# Mutating a nanobody against an iron-sulfur cluster assembly accessory protein

The target is an iron-sulfur cluster assembly accessory protein from Hyphomicrobiales.

Target sequence: MNFTLTPAATKFIRMMIRADGDASSGFRLAVSPGGCSGLAADISVRKEPAAGEAVVERNGVKLFLPAESRILLDGVTIDFADTPSQTGLVFKDPKQVSCSSH

Starting nanobody, numbered sequentially: EVQLVESGGGLVQPGRSLTLSCAASGFSVSFATVGWYRQAPGKQRELVAAIGIFTTYYADSVKGRFTISRDNAKNSIYLQMNSLRPEDTALYYCAAIDVLNSEEKYWGQGTQVTVSS

Co-folded model of the target and the binder:
């Protein structure tokens, strides 16, 4: 799987792990389809990955990724929004417009 | 259980100051976007100010007069309102979006601010 964390997203994830976890903790990122408008996420800090979750390190933070999340995040940039209308992780997926099914 | 409790409203003369407080429980203000909204009689509720994880927002009508702040130790959010005008008269609500449950927006009960001579 090939995804990018922006500096803003990395900073947020690191702060969450430090606040809610310990040295062994990781950031669980469960991503699901959010229709044509994008991806949806359920996030938490966990001491250990659940069965079937991969442990992936990016920019010095540990992520716990369920199997569907690893598929959906391929080619995605994970950013962080901090505005009155949008708060949380933002998933930027540039490949959606090219749609494969002719 | 999530709760937001506003306080600090009242009747004040134009040009004076008030501080509104919003005490949160059931989530951490450190990892939320918290905002102040206001609704005058017969008008729609409008955003006044918001403080997120890394950013701060103010409506144009209050810039330079109002300051939002966060106290993580008290799990509270404040709105310092200076140079109050009759147009600022409204019911002021605290609202929050917790990044851990970002589909939910929580609201307080509101506190009345009345600016009149």

None of these binders has been made or assayed, so all structures and effects on binding are predictions.

## CDR1 and CDR2 at the target's helix and Asp82 loop

The first variant, G52N in CDR2, is a far poorer predicted binder than the starting design, which remains the parent. Gly52 only grazes target Asp82, and with asparagine there the model cannot place the nanobody reliably. Glycine may let CDR2 approach the target loop more closely than a side chain would allow.

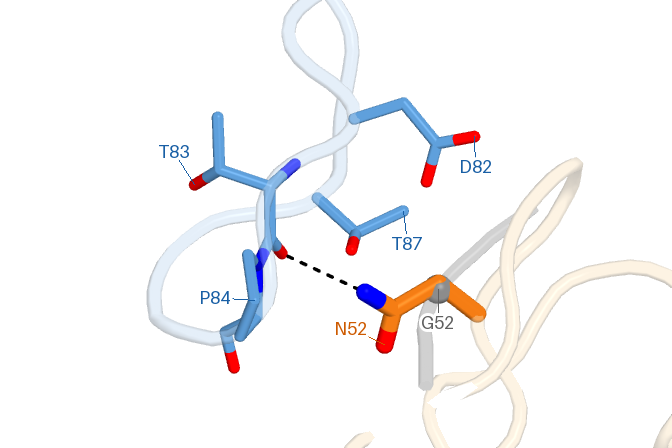
G52N beside target Asp82, Thr83, Pro84 and Thr87, with the old side chain gray, the new one orange and target residues blue. The close-ups each come from a single predicted structure, whose polar contacts are dashed; a bond that most other predictions lack is treated as absent in the text.

F31Y in CDR1 with F54K in CDR2 is predicted to diminish binding sharply. In the parent, Phe31 rests against target Met15, Met16 and Ala19, while Phe54 sits among target Lys11, Phe12, Met15 and Phe80. The variant has no dependable pose. A lysine on that greasy patch, next to the target's own lysine, is a plausible cause, though the tyrosine may contribute.

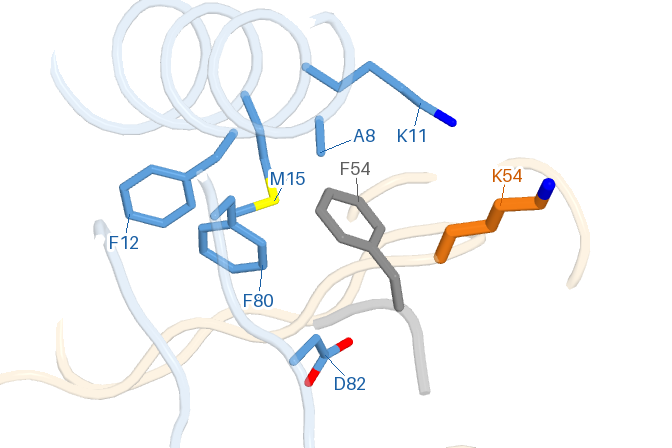
F54K with target Lys11, Phe12, Met15 and Phe80.

The pair F31L and I53V comes out ahead in the prediction and becomes the parent. On the target helix, Leu31 keeps only Met16. Val53 retains the packing against target Phe80 and the backbone hydrogen bond to Asp82, and adds Met15, while binder Thr33 picks up target Thr83. The smaller hydrophobic side chains may let the loops settle better, but neither mutation can be credited alone.

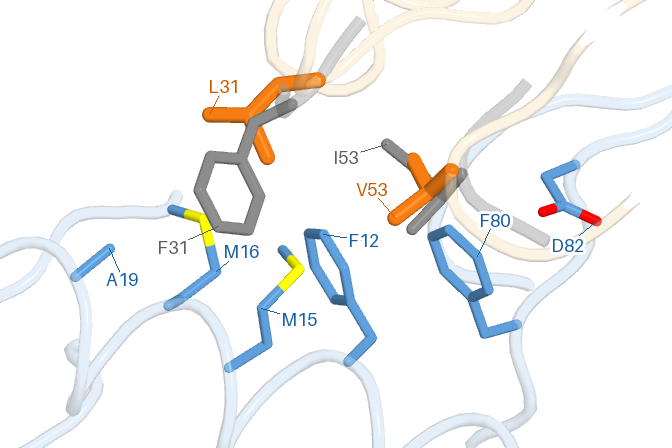
F31L and I53V near target Met15, Met16, Ala19, Phe80 and Asp82.

Combining G52E with F54E is predicted to be strongly deleterious, and no convincing complex forms. The variant gives up both the glycine and the ring that covers target Phe12, Met15 and Phe80. Both new carboxylates would also lie near target Asp82, so repulsion may compound the lost packing.

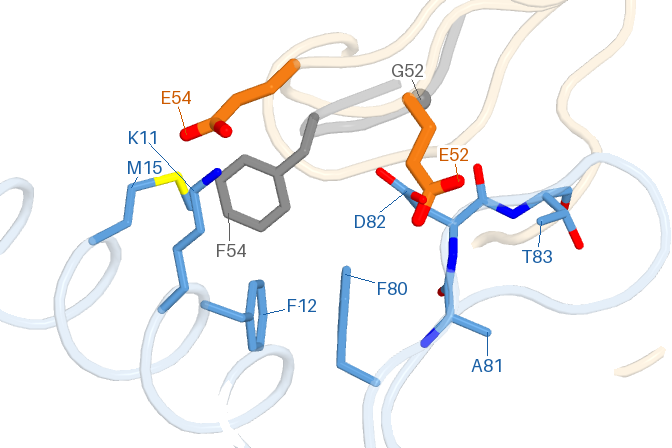
G52E and F54E laid onto the parent's pose, with target Phe12, Met15, Phe80 and Asp82.

T33N, in CDR1, is expected to enhance affinity and is carried forward. Thr33 hydrogen-bonds to target Thr87 and to the backbone of Asp82. Asn33 keeps the backbone bond and still lies against target Thr83, Pro84 and Thr87, but drops the Thr87 bond and the packing on Asp82. Binder Ala50 also loses touch with target Pro84. An amide suits this polar loop, yet the contacts alone do not explain the gain.

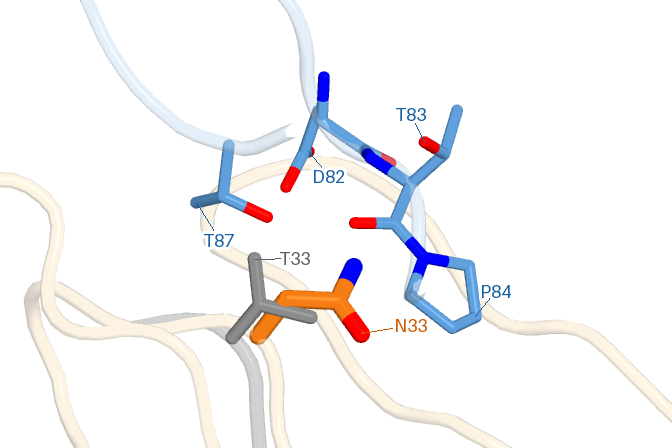
T33N against target Asp82, Thr83, Pro84 and Thr87.

With L31I and V53E, the nanobody falls far behind in the prediction. It adopts a different pose, in which neither new residue holds a consistent contact with the target. Val53 had been lying against target Met15 and Phe80, where burying a glutamate should be costly, so that mutation is the likelier culprit.

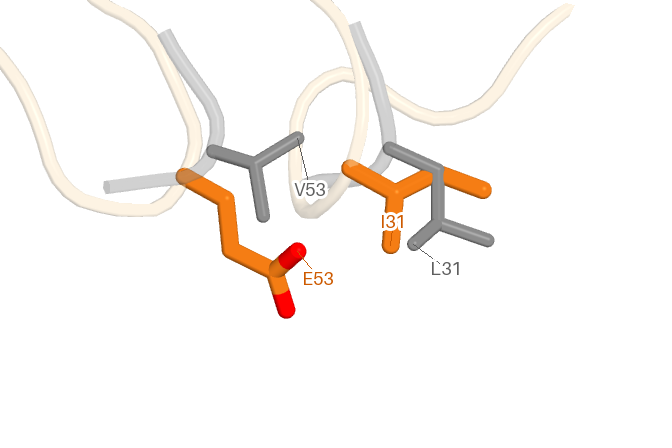
L31I and V53E, with the parent laid onto the variant's pose and no target residue near enough to draw.

N33S together with V53I gives a poorer predicted binder. Ile53 touches the same residues as Val53. Ser33 hydrogen-bonds to target Thr87 but no longer reaches Asp82, Thr83 or Pro84. Elsewhere, binder Ala50 and Tyr57 gain packing on target Pro84, while binder Lys105 loses its hydrogen bond to that proline's backbone and binder Val99 leaves target Phe80. Serine may be too short to span the loop, although its effect is not isolated.

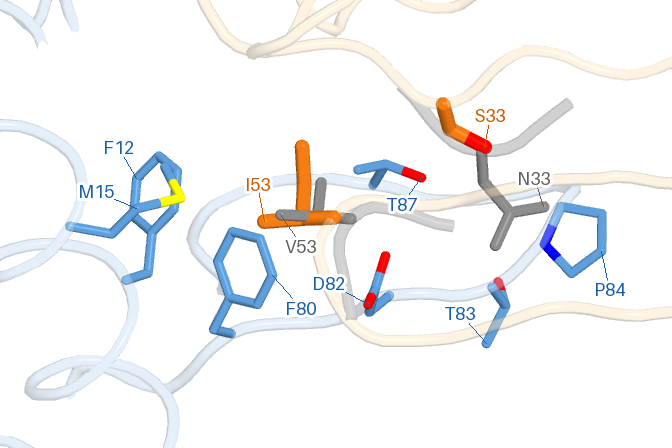
N33S and V53I with target Met15, Phe80, Asp82, Pro84 and Thr87.

## CDR3 and the residues facing the target loop

G52K plus the CDR3 mutation V99T is expected to reduce affinity greatly. The parent's Val99 nestles against target Phe12, Phe80 and Gly88, whereas the variant cannot be positioned with any certainty. Threonine has valine's shape but brings a hydroxyl to an aromatic surface. Since replacing Gly52 alone was already damaging, the lysine could also account for the result.

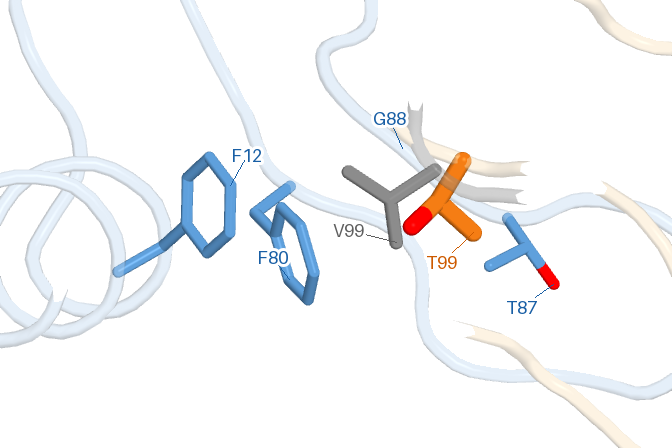
V99T laid onto the parent's pose, with target Phe12, Phe80, Thr87 and Gly88.

Pairing N33Y with S102P in CDR3 makes a much poorer predicted binder, with no trustworthy pose. Ser102 merely brushes target Thr87, while Asn33 fits closely against the loop and bonds to the backbone of target Asp82. A bulky tyrosine probably cannot fit the same space.

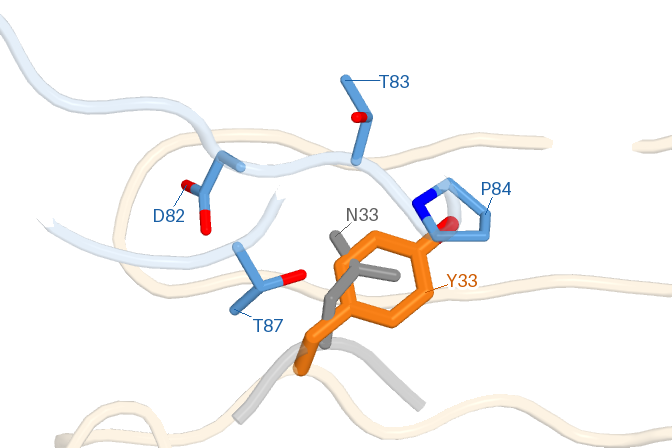
N33Y beside target Asp82, Thr83, Pro84 and Thr87.

## CDR2 position 54 and the patch around target Phe12

F54T on its own is predicted to be highly deleterious. The ring's contacts with target Lys11, Phe12, Met15 and Phe80 give way to an unresolved binding mode. Threonine is small and partly polar, and presumably cannot bridge the target's helix and strand as phenylalanine does.

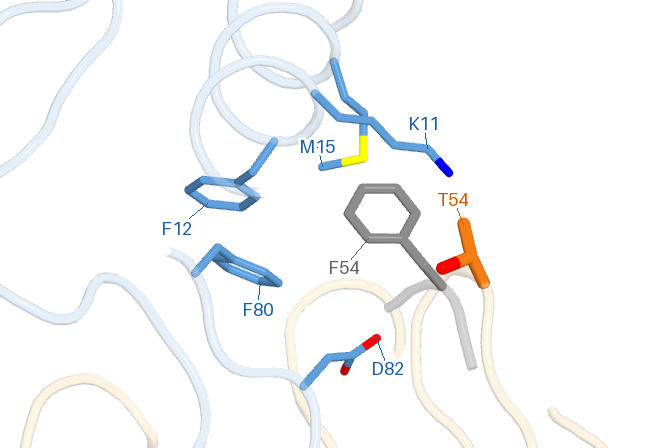
F54T laid onto the parent's pose, among target Lys11, Phe12, Met15 and Phe80.

A variant carrying F54L and S102D also comes out far behind in the prediction, again without a reliable complex. Leucine keeps position 54 hydrophobic, so the result hints that the patch needs the size or flat face of a ring. However, the new charge at position 102, which skims target Thr87 in the parent, may share the blame.

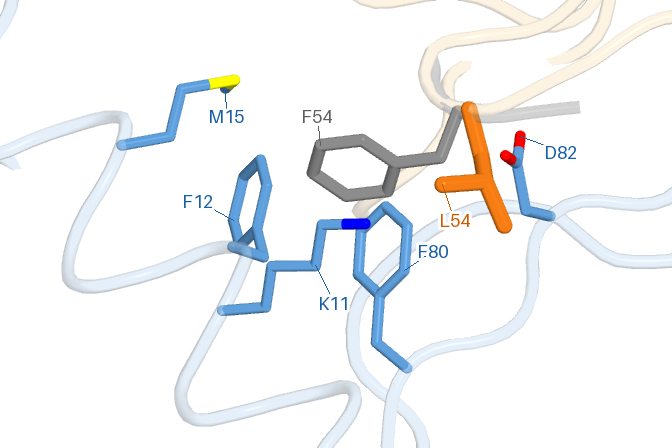
F54L overlaid on the parent's pose, with target Lys11, Phe12, Met15 and Phe80.

The single mutation F54R is predicted to diminish binding severely, leaving no credible pose. Arginine is large and has a flat end, but it would bring a positive charge close to target Lys11 and the nonpolar Phe12, Met15 and Phe80. Every replacement tried here removes the aromatic ring, which is the simplest shared explanation.

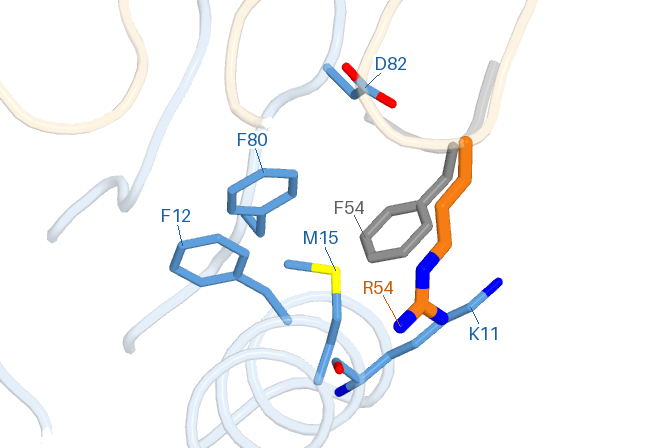
F54R placed on the parent's pose, near target Lys11, Phe12, Met15 and Phe80.

## CDR3 from target Ile43 to Gly88

L100F with S102P is predicted to boost binding, and this variant becomes the parent. Leu100 touches only target Ile43, whereas Phe100 reaches Met16 as well. Pro102, like the serine, hardly meets target Thr87. Binder Asn33 gains a further hydrogen bond to target Asp82, and binder Ala50 returns to target Pro84. The larger ring may bury more nonpolar surface and proline may stiffen CDR3, but their shares cannot be separated. Proline's acceptance here also points to tyrosine as the problem in the N33Y, S102P variant.

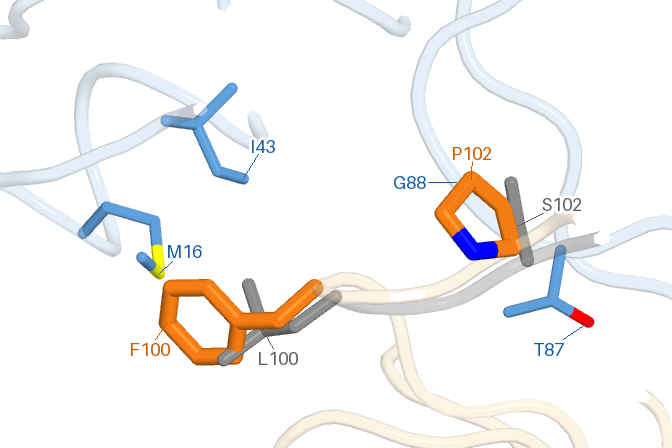
L100F and S102P with target Met16, Ile43, Thr87 and Gly88.

V99L is expected to reduce affinity substantially. Valine's contacts with target Phe12, Phe80 and Gly88 are replaced by a complex too uncertain to interpret. Leucine is similarly greasy but longer and differently branched, which suggests a tight steric limit at this site.

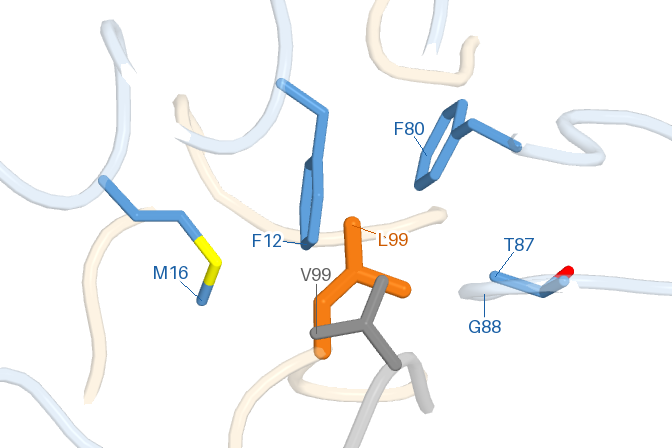
V99L near target Phe12, Met16, Phe80 and Gly88.

Introducing I97F and P102V yields a far poorer predicted binder. Ile97 lies against target Ser85 and Thr87, but Phe97 keeps only Ser85, and Val102 makes just glancing contact with target Thr87 and Gly88. Binder Asn33 loses its hydrogen bonds to target Asp82, as does binder Lys105 its bond to the backbone of target Pro84. Extra bulk at 97 or a looser CDR3 could be shifting the nanobody off the loop.

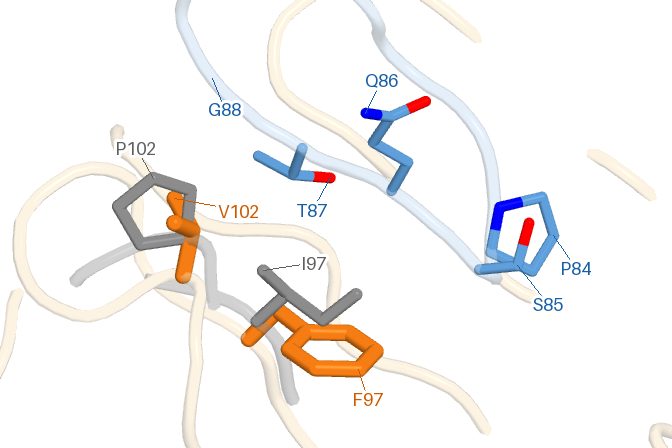
I97F and P102V along the target loop from Pro84 to Gly88.

Together, G52R and F100P are predicted to be very deleterious, so the parent stands. No well-defined complex emerges. Arginine probably crowds the approach to target Asp82, and proline removes the ring that spans target Met16 and Ile43 while constraining the CDR3 backbone. Either could be enough.

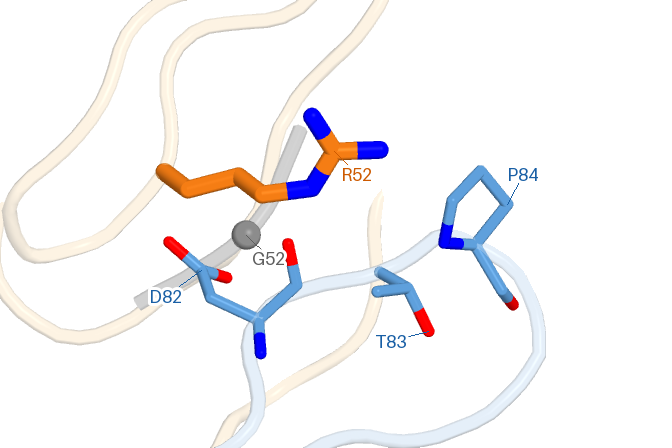
G52R beside target Asp82, Thr83 and Pro84.

## The whole interface

The best design carries F31L, T33N, I53V, L100F and S102P. It is a far better predicted binder than the starting nanobody, and its interface is modelled with confidence.

Final sequence: EVQLVESGGGLVQPGRSLTLSCAASGFSVSLANVGWYRQAPGKQRELVAAIGVFTTYYADSVKGRFTISRDNAKNSIYLQMNSLRPEDTALYYCAAIDVFNPEEKYWGQGTQVTVSS

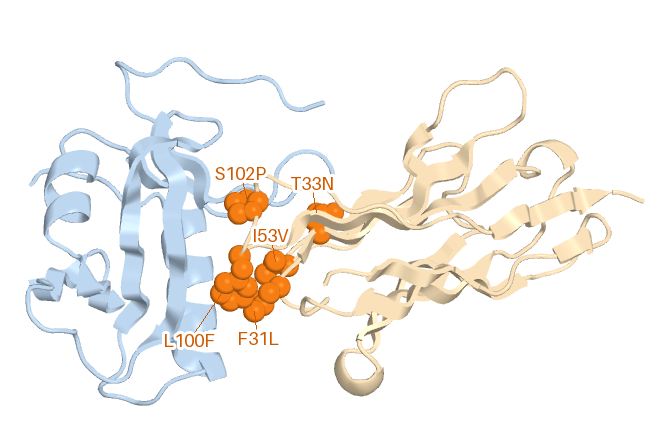
The final complex, with the target pale blue, the binder pale orange and the side chains that differ from the start as orange spheres.

The predictions favor well-fitted hydrophobic side chains over the target's Phe12, Met15, Met16, Ile43 and Phe80. On the binder, that means phenylalanine at 54 and valine at 99. Leu31, Val53 and Phe100 complete the cover, although they, like Pro102, are supported only as members of pairs.

Along the target loop from Asp82 to Gly88, the predictions favor compact residues and hydrogen bonds. Binder Gly52 appears to leave room, while Asn33, Thr55 and the backbone of residues 53 to 55 bond to target Asp82. Binder Leu47, Ala50 and Lys105 hold target Pro84, and Ile97 lies against target Ser85 and Thr87.

The changes to avoid, on these predictions, are adding a side chain at 52, removing the ring at 54 and lengthening the valine at 99. Paired mutations also argue, less directly, against a negative charge at 53 and against bulky aromatics at 33 or 97.